# Designing a nanobody against a Phytophthora RxLR effector

The target is an RxLR effector protein from Phytophthora.

Target sequence: MWAKNTHVVKSLVDTRKVAKAKKLYTQGASYHAFLKANISPEQLYRALDLERDMRNAMKFDGNWASLHNNPRFMIWRKYDTIWTGVQNKKMGVV

Starting nanobody, numbered sequentially along its chain: QVQLQESGGGLVQAGGSLRLSCAASGRLDVVDAMGWFRQAPGKEREFVAAIALISGSTYDADSVKGRFAISRDNAKNTVYLQMNSLKPEDTAVYYCAASFDTIGLSDEDYYYYWGQGTQVTVSS

All structures and binding effects described here are computed, not measured.

## CDR1, CDR3 and the target's helices

Is complex formation favoured or disfavoured by the binder replacements Asp32→Ile, Asp109→Ser and Tyr113→Leu?

Result: Strongly disfavoured in the prediction. In the starting design, CDR1's Asp32 forms a salt bridge with target Lys78. In CDR3, Asp109 makes a backbone hydrogen bond with target His32, and Tyr113 rests on target Thr81 and Gly85. The variant cannot be placed reliably, and no single replacement can be blamed. The starting design remains the template, the best design so far, on which each step builds.

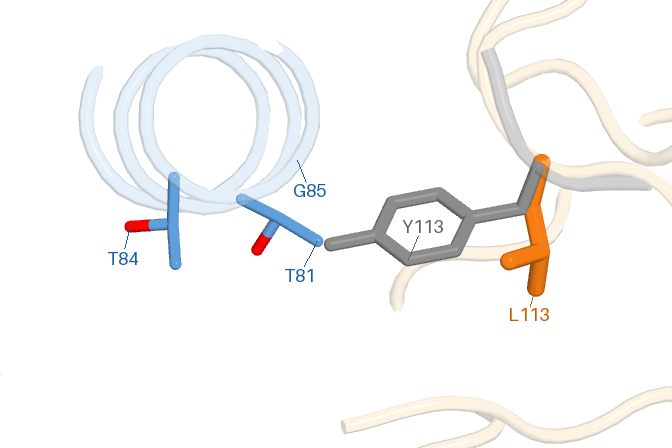
Tyr113→Leu near target Thr81, Thr84 and Gly85, with the old side chain gray, the new one orange and target residues blue. Dashes in these pictures mark polar contacts in a single prediction; a bond that most other predictions lack is treated as absent in the text.

Does the CDR1 variant Asp29→Leu retain, exceed or fall short of the template's binding?

Result: It roughly retains the predicted binding and is not adopted. Asp29 hydrogen-bonds to target His68 and pairs with Arg77, whereas leucine finds no lasting partner. The binder shifts, bringing Val30 against target Ile82 and Phe100 against target Tyr31 and Leu35, which may offset the loss.

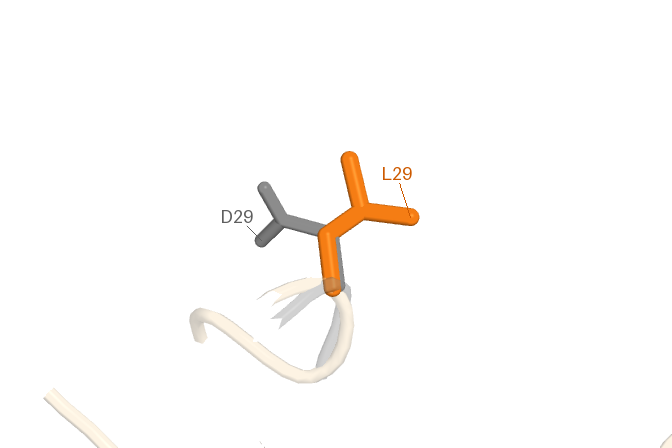
Asp29→Leu, with no target residue near enough to draw.

Suppose Tyr110→Ala is introduced in CDR3. What happens to binding?

Result: Predicted binding decreases. Tyr110 lies against target His32, and the alanine variant has no dependable modelled position. A methyl group is probably too small to cover the histidine ring.

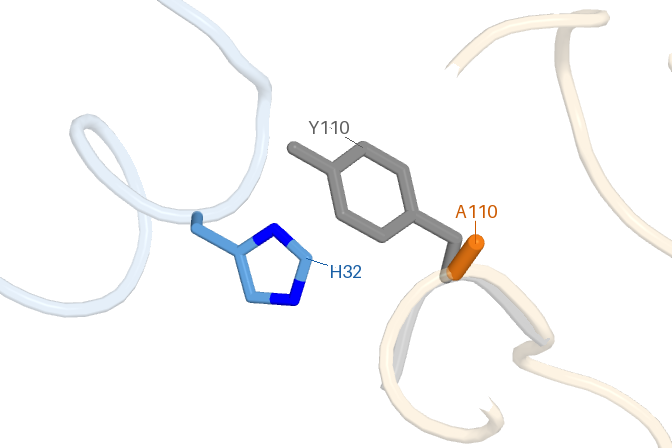
Tyr110→Ala beside target His32.

Do Arg27→Ile, Val30→Thr and Asp32→Tyr, all in CDR1, favour or disfavour the complex?

Result: They are predicted to disfavour it heavily. Arg27 and Asp32 form salt bridges with target Asp80 and Lys78 respectively, while Val30 touches target Arg77, Lys78 and Thr81. No clear binding arrangement emerges afterwards. Losing both charge pairs is a plausible cause, though the effects cannot be separated.

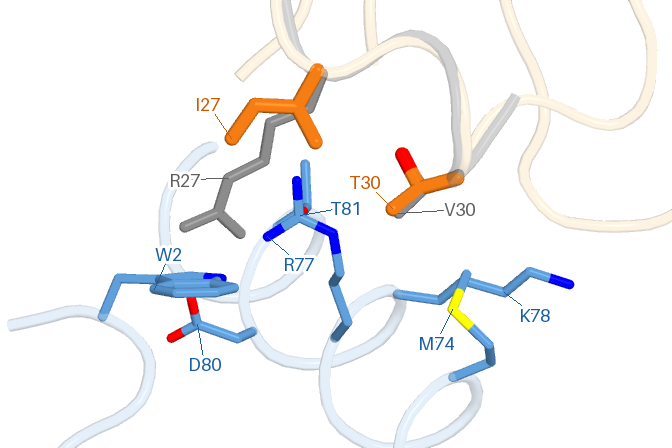
Val30→Thr and Arg27→Ile near target Arg77, Lys78, Asp80 and Thr81.

## The CDR3 aromatics and their neighbours

How does Tyr113→Lys compare with the template?

Result: Its computed binding falls far short. Tyr113 lies over target Thr81 and Gly85 and hydrogen-bonds to their backbone; with lysine, the docking is uncertain. Glycine leaves a shallow patch on a helix, which may suit a flat ring better than a flexible, charged chain.

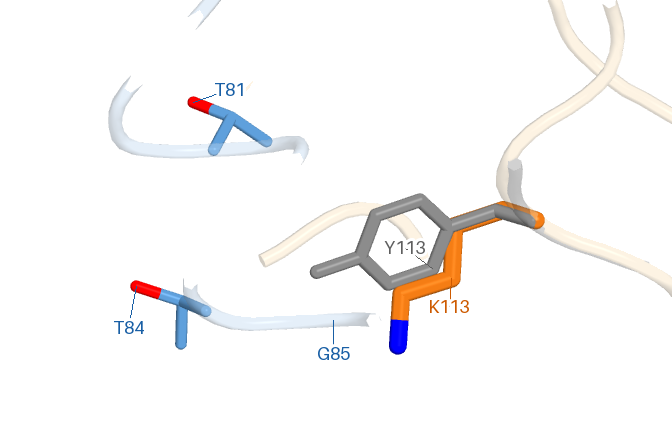
Tyr113→Lys near target Thr81, Thr84 and Gly85.

What happens to binding with Tyr113→Arg instead?

Result: Binding is expected to decrease. Arginine has a flat end and can donate hydrogen bonds, yet it too yields no trustworthy fit. The patch at target Thr81 and Gly85 seems to prefer the neutral aromatic ring to either positive side chain.

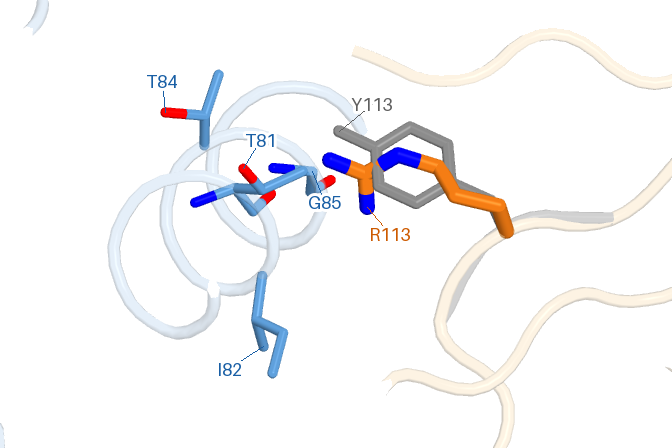
Tyr113→Arg near target Thr81, Ile82, Thr84 and Gly85.

Is complex formation favoured or disfavoured by Tyr110→Ile?

Result: Neither; the prediction is about the same, and the template stays. Isoleucine takes over tyrosine's contact with target His32, and the binder shifts much as it does with Asp29→Leu. Set beside the alanine step, this suggests that position 110 needs bulk, though not necessarily a ring.

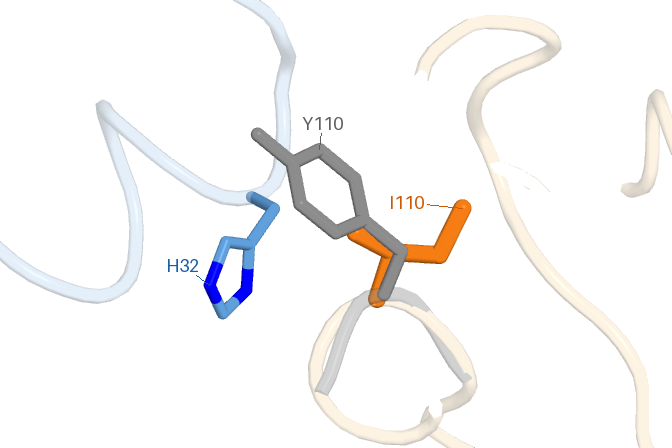
Tyr110→Ile beside target His32.

Does a variant with Asp32→Tyr, Phe100→Trp and Tyr112→Leu match, exceed or trail the template?

Result: It trails far behind in predicted binding. In the template, Phe100 sits against target Lys78, Thr81 and Ile82, and Tyr112 touches target Ile82 and hydrogen-bonds to His32. The variant also gives up the charge that pairs with target Lys78, and its placement is unresolved. Every step replacing Asp32 has fared badly, but none isolates it.

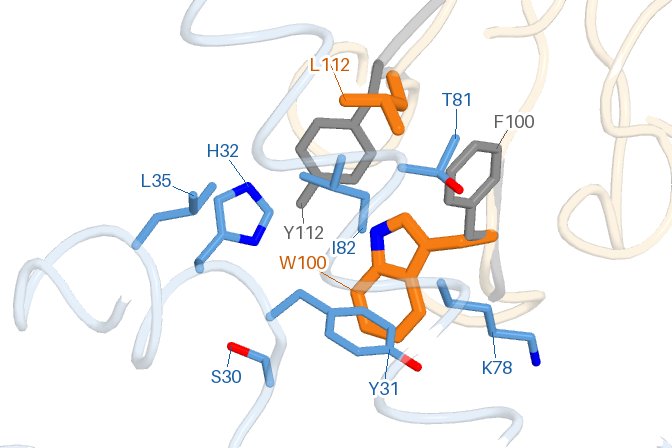
Phe100→Trp and Tyr112→Leu near target Tyr31, His32, Leu35 and Ile82.

Suppose Phe100→Tyr is introduced. What happens to binding?

Result: Modelled binding stays about level, so phenylalanine is kept. As the binder shifts, the ring stays on target Ile82, leaves Thr81 and reaches Leu35, and the residue makes a backbone hydrogen bond with target Lys78. Binder Asp101 also engages target Ser30 and Tyr31. Gains and losses appear to balance.

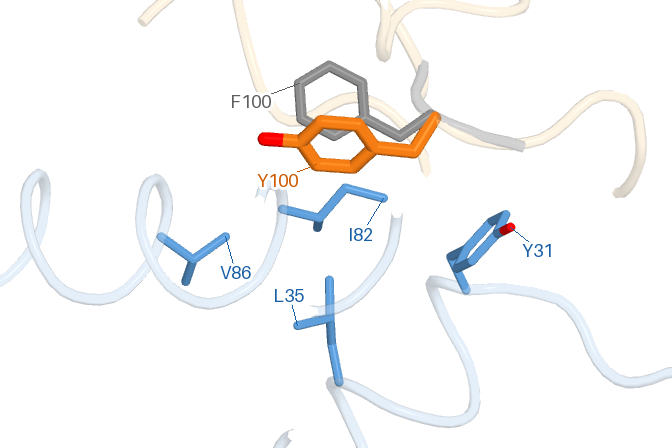
Phe100→Tyr among target Tyr31, Leu35, Ile82 and Val86.

Does Thr102→Pro in CDR3 favour or disfavour the complex?

Result: It is computed to disfavour it. Thr102 has no persistent target contact, yet the proline variant cannot be docked with confidence. Contacts do not explain this; proline may distort the loop by restricting its backbone.

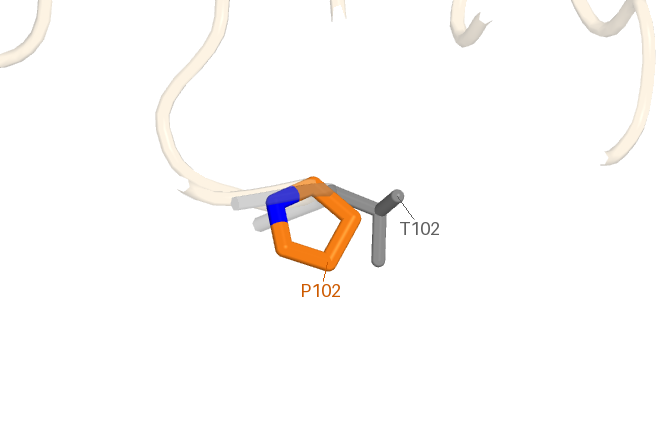
Thr102→Pro, with no target residue near enough to draw.

Does Phe100→Leu retain, exceed or fall short of the template's binding?

Result: It falls far short in the prediction. Phenylalanine's fit against target Lys78, Thr81 and Ile82 gives way to an ill-defined complex. Since tyrosine is tolerated, the site probably needs the breadth of a ring as well as hydrophobicity.

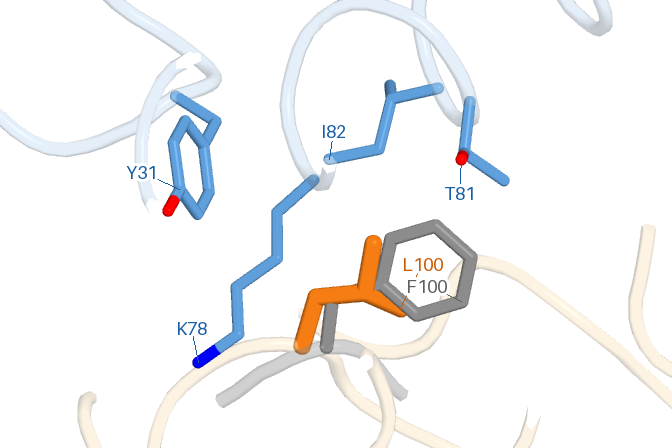
Phe100→Leu near target Tyr31, Lys78, Thr81 and Ile82.

## The rim and centre of the interface

What happens to binding if CDR1 carries Asp29→Ser?

Result: Predicted binding increases greatly, and this variant becomes the template. Serine gives up aspartate's contacts with target His68 and Arg77 and makes no stable ones itself. The binder shifts: Val30 meets target Ile82, Phe100 meets target Tyr31 and Leu35, Gln1 leaves target Thr84, and Arg27 moves away from the similarly charged target Arg77.

Leucine at position 29 brings these same changes without the benefit, so they cannot be the whole explanation. A small polar residue may simply suit an unpartnered loop position better.

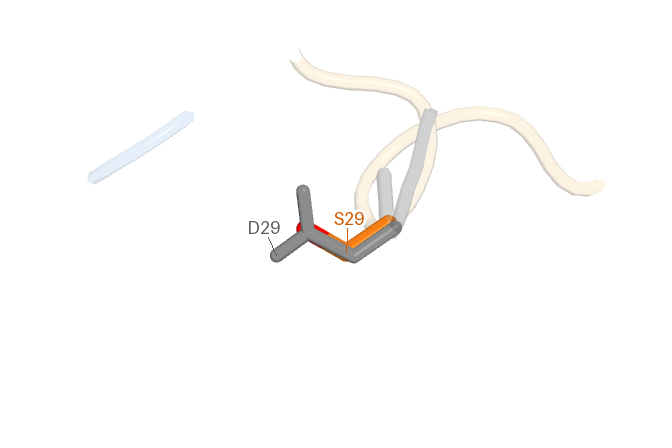
Asp29→Ser, with no target residue near enough to draw.

Is complex formation favoured or disfavoured by Asp101→Glu in CDR3?

Result: Strongly disfavoured, according to the prediction. Both residues touch target Ser30 and Tyr31 and hydrogen-bond to the backbone of target Tyr31 and His32, so the contacts leave the loss unexplained. Backbone NH groups at the start of a helix welcome a carboxylate, and the longer glutamate may reach them only with strain.

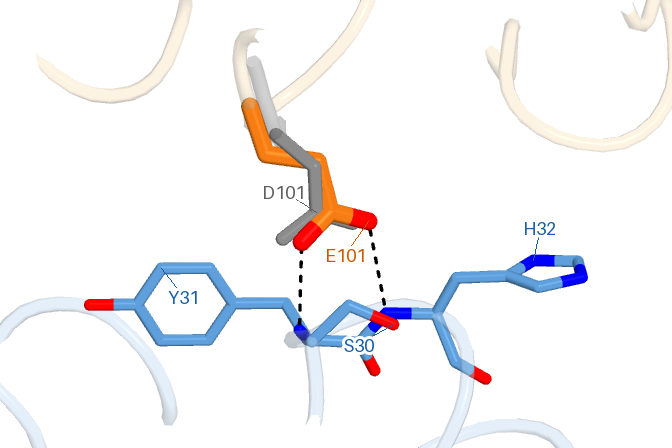
Asp101→Glu beside target Ser30, Tyr31 and His32.

Does a variant with Arg27→Lys, Val30→Ile and Ile54→Ser match, exceed or trail the template?

Result: It exceeds the template's predicted binding, and all three replacements are carried forward. In CDR1, position 27 still touches target Thr81, and position 30 still touches target Thr81 and Ile82. Position 54, in CDR2, has no regular partner before or after. Ile30 might fill its space more fully, but the unchanged contacts single out no replacement.

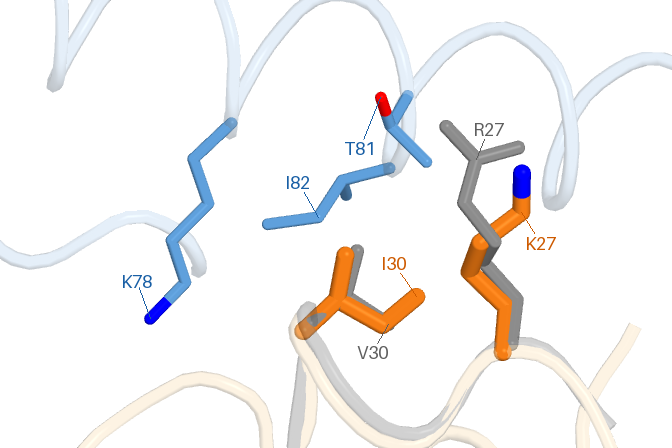
Val30→Ile and Arg27→Lys near target Lys78, Thr81 and Ile82.

What happens when Phe100→Tyr is introduced into this template?

Result: Expected binding decreases. Both rings contact target Tyr31, Leu35 and Ile82, but tyrosine loses target Val86, and binder Tyr112 loses its backbone hydrogen bond with target Lys89. The same replacement is neutral in the starting design, so the present fit may have less room for a hydroxyl.

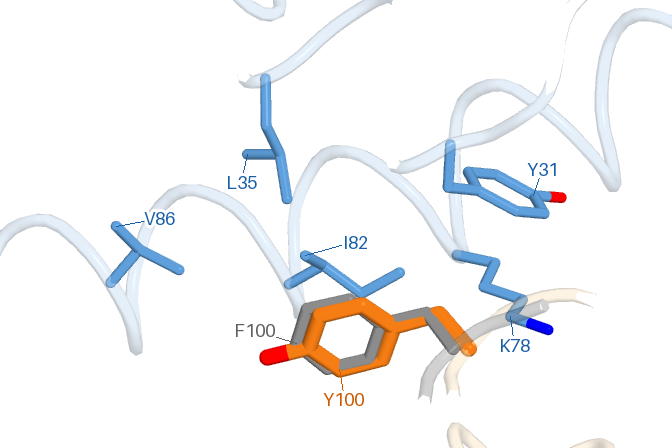
Phe100→Tyr among target Tyr31, Leu35, Lys78, Ile82 and Val86.

## Around target His32

Does Tyr112→Ile in CDR3 favour or disfavour the complex?

Result: It is predicted to disfavour it sharply. Tyr112 now lies against target His32, Leu35 and Val86, with a hydrogen bond to His32 and a backbone one to Lys89. The isoleucine variant has no convincing orientation. Its short, nonpolar side chain probably cannot bridge the two helices as tyrosine does.

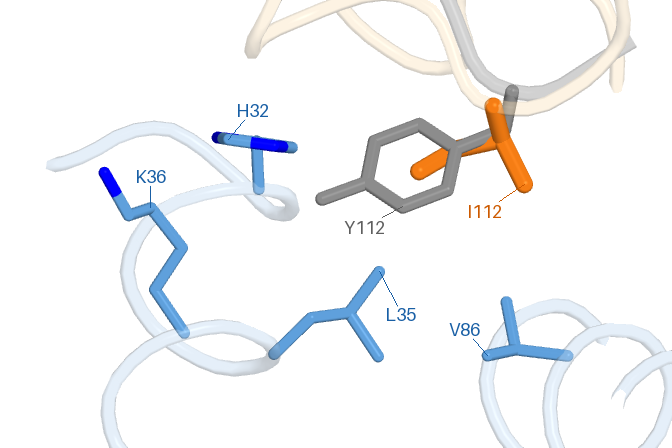
Tyr112→Ile near target His32, Leu35, Lys36 and Val86.

How do Asp109→Val, Tyr110→Leu and Tyr112→His together compare with the template?

Result: Computed binding falls far short. All three original residues contact target His32, and the variant's position on the target is uncertain. The previous step makes the loss of Tyr112 a likely contributor, though the other replacements may also matter.

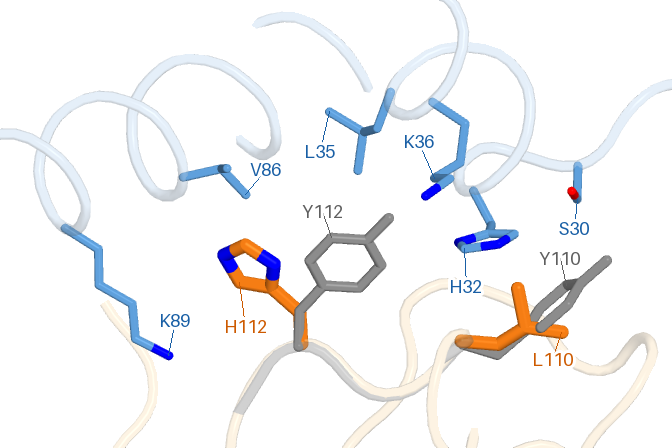
Tyr112→His and Tyr110→Leu near target His32, Leu35, Val86 and Lys89.

## The interface as a whole

The best design carries Arg27→Lys, Asp29→Ser, Val30→Ile and Ile54→Ser. Its predicted binding is far better than the starting design's, and its interface is modelled with moderate confidence.

Final sequence: QVQLQESGGGLVQAGGSLRLSCAASGKLSIVDAMGWFRQAPGKEREFVAAIALSSGSTYDADSVKGRFAISRDNAKNTVYLQMNSLKPEDTAVYYCAASFDTIGLSDEDYYYYWGQGTQVTVSS

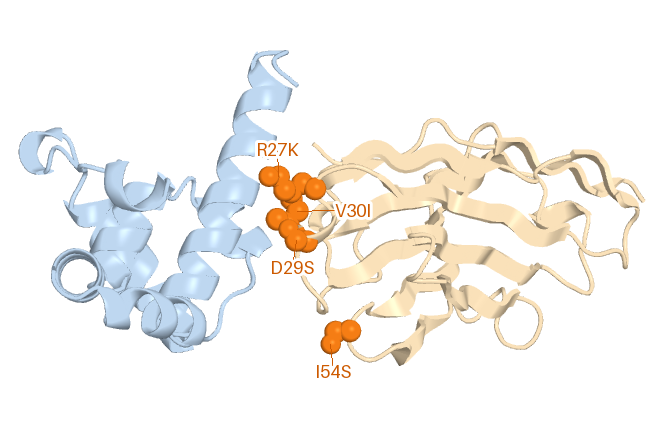
The final complex, with the target pale blue, the binder pale orange and side chains that differ from the start as orange spheres.

The predictions favour a binder whose CDR3 covers the hydrophobic patch of target Tyr31, Leu35, Ile82 and Val86. That means phenylalanine at binder position 100 and tyrosine at 112, supported by a short carboxylate at 101 for the target backbone and a bulky residue at 110 against target His32.

In CDR1, they favour serine at 29 over aspartate or leucine, and keep Asp32 paired with target Lys78. Binder Lys27, Ile30 and Ser54 are supported only as a set. Tyr113 matters in the starting arrangement, although it is not among the final contacts.

In the binder, the predictions argue against aliphatic replacements for the rings at 100 and 112, a hydroxyl at 100 in the final fit, a longer acid at 101, proline at 102, alanine at 110 and positive charge at 113.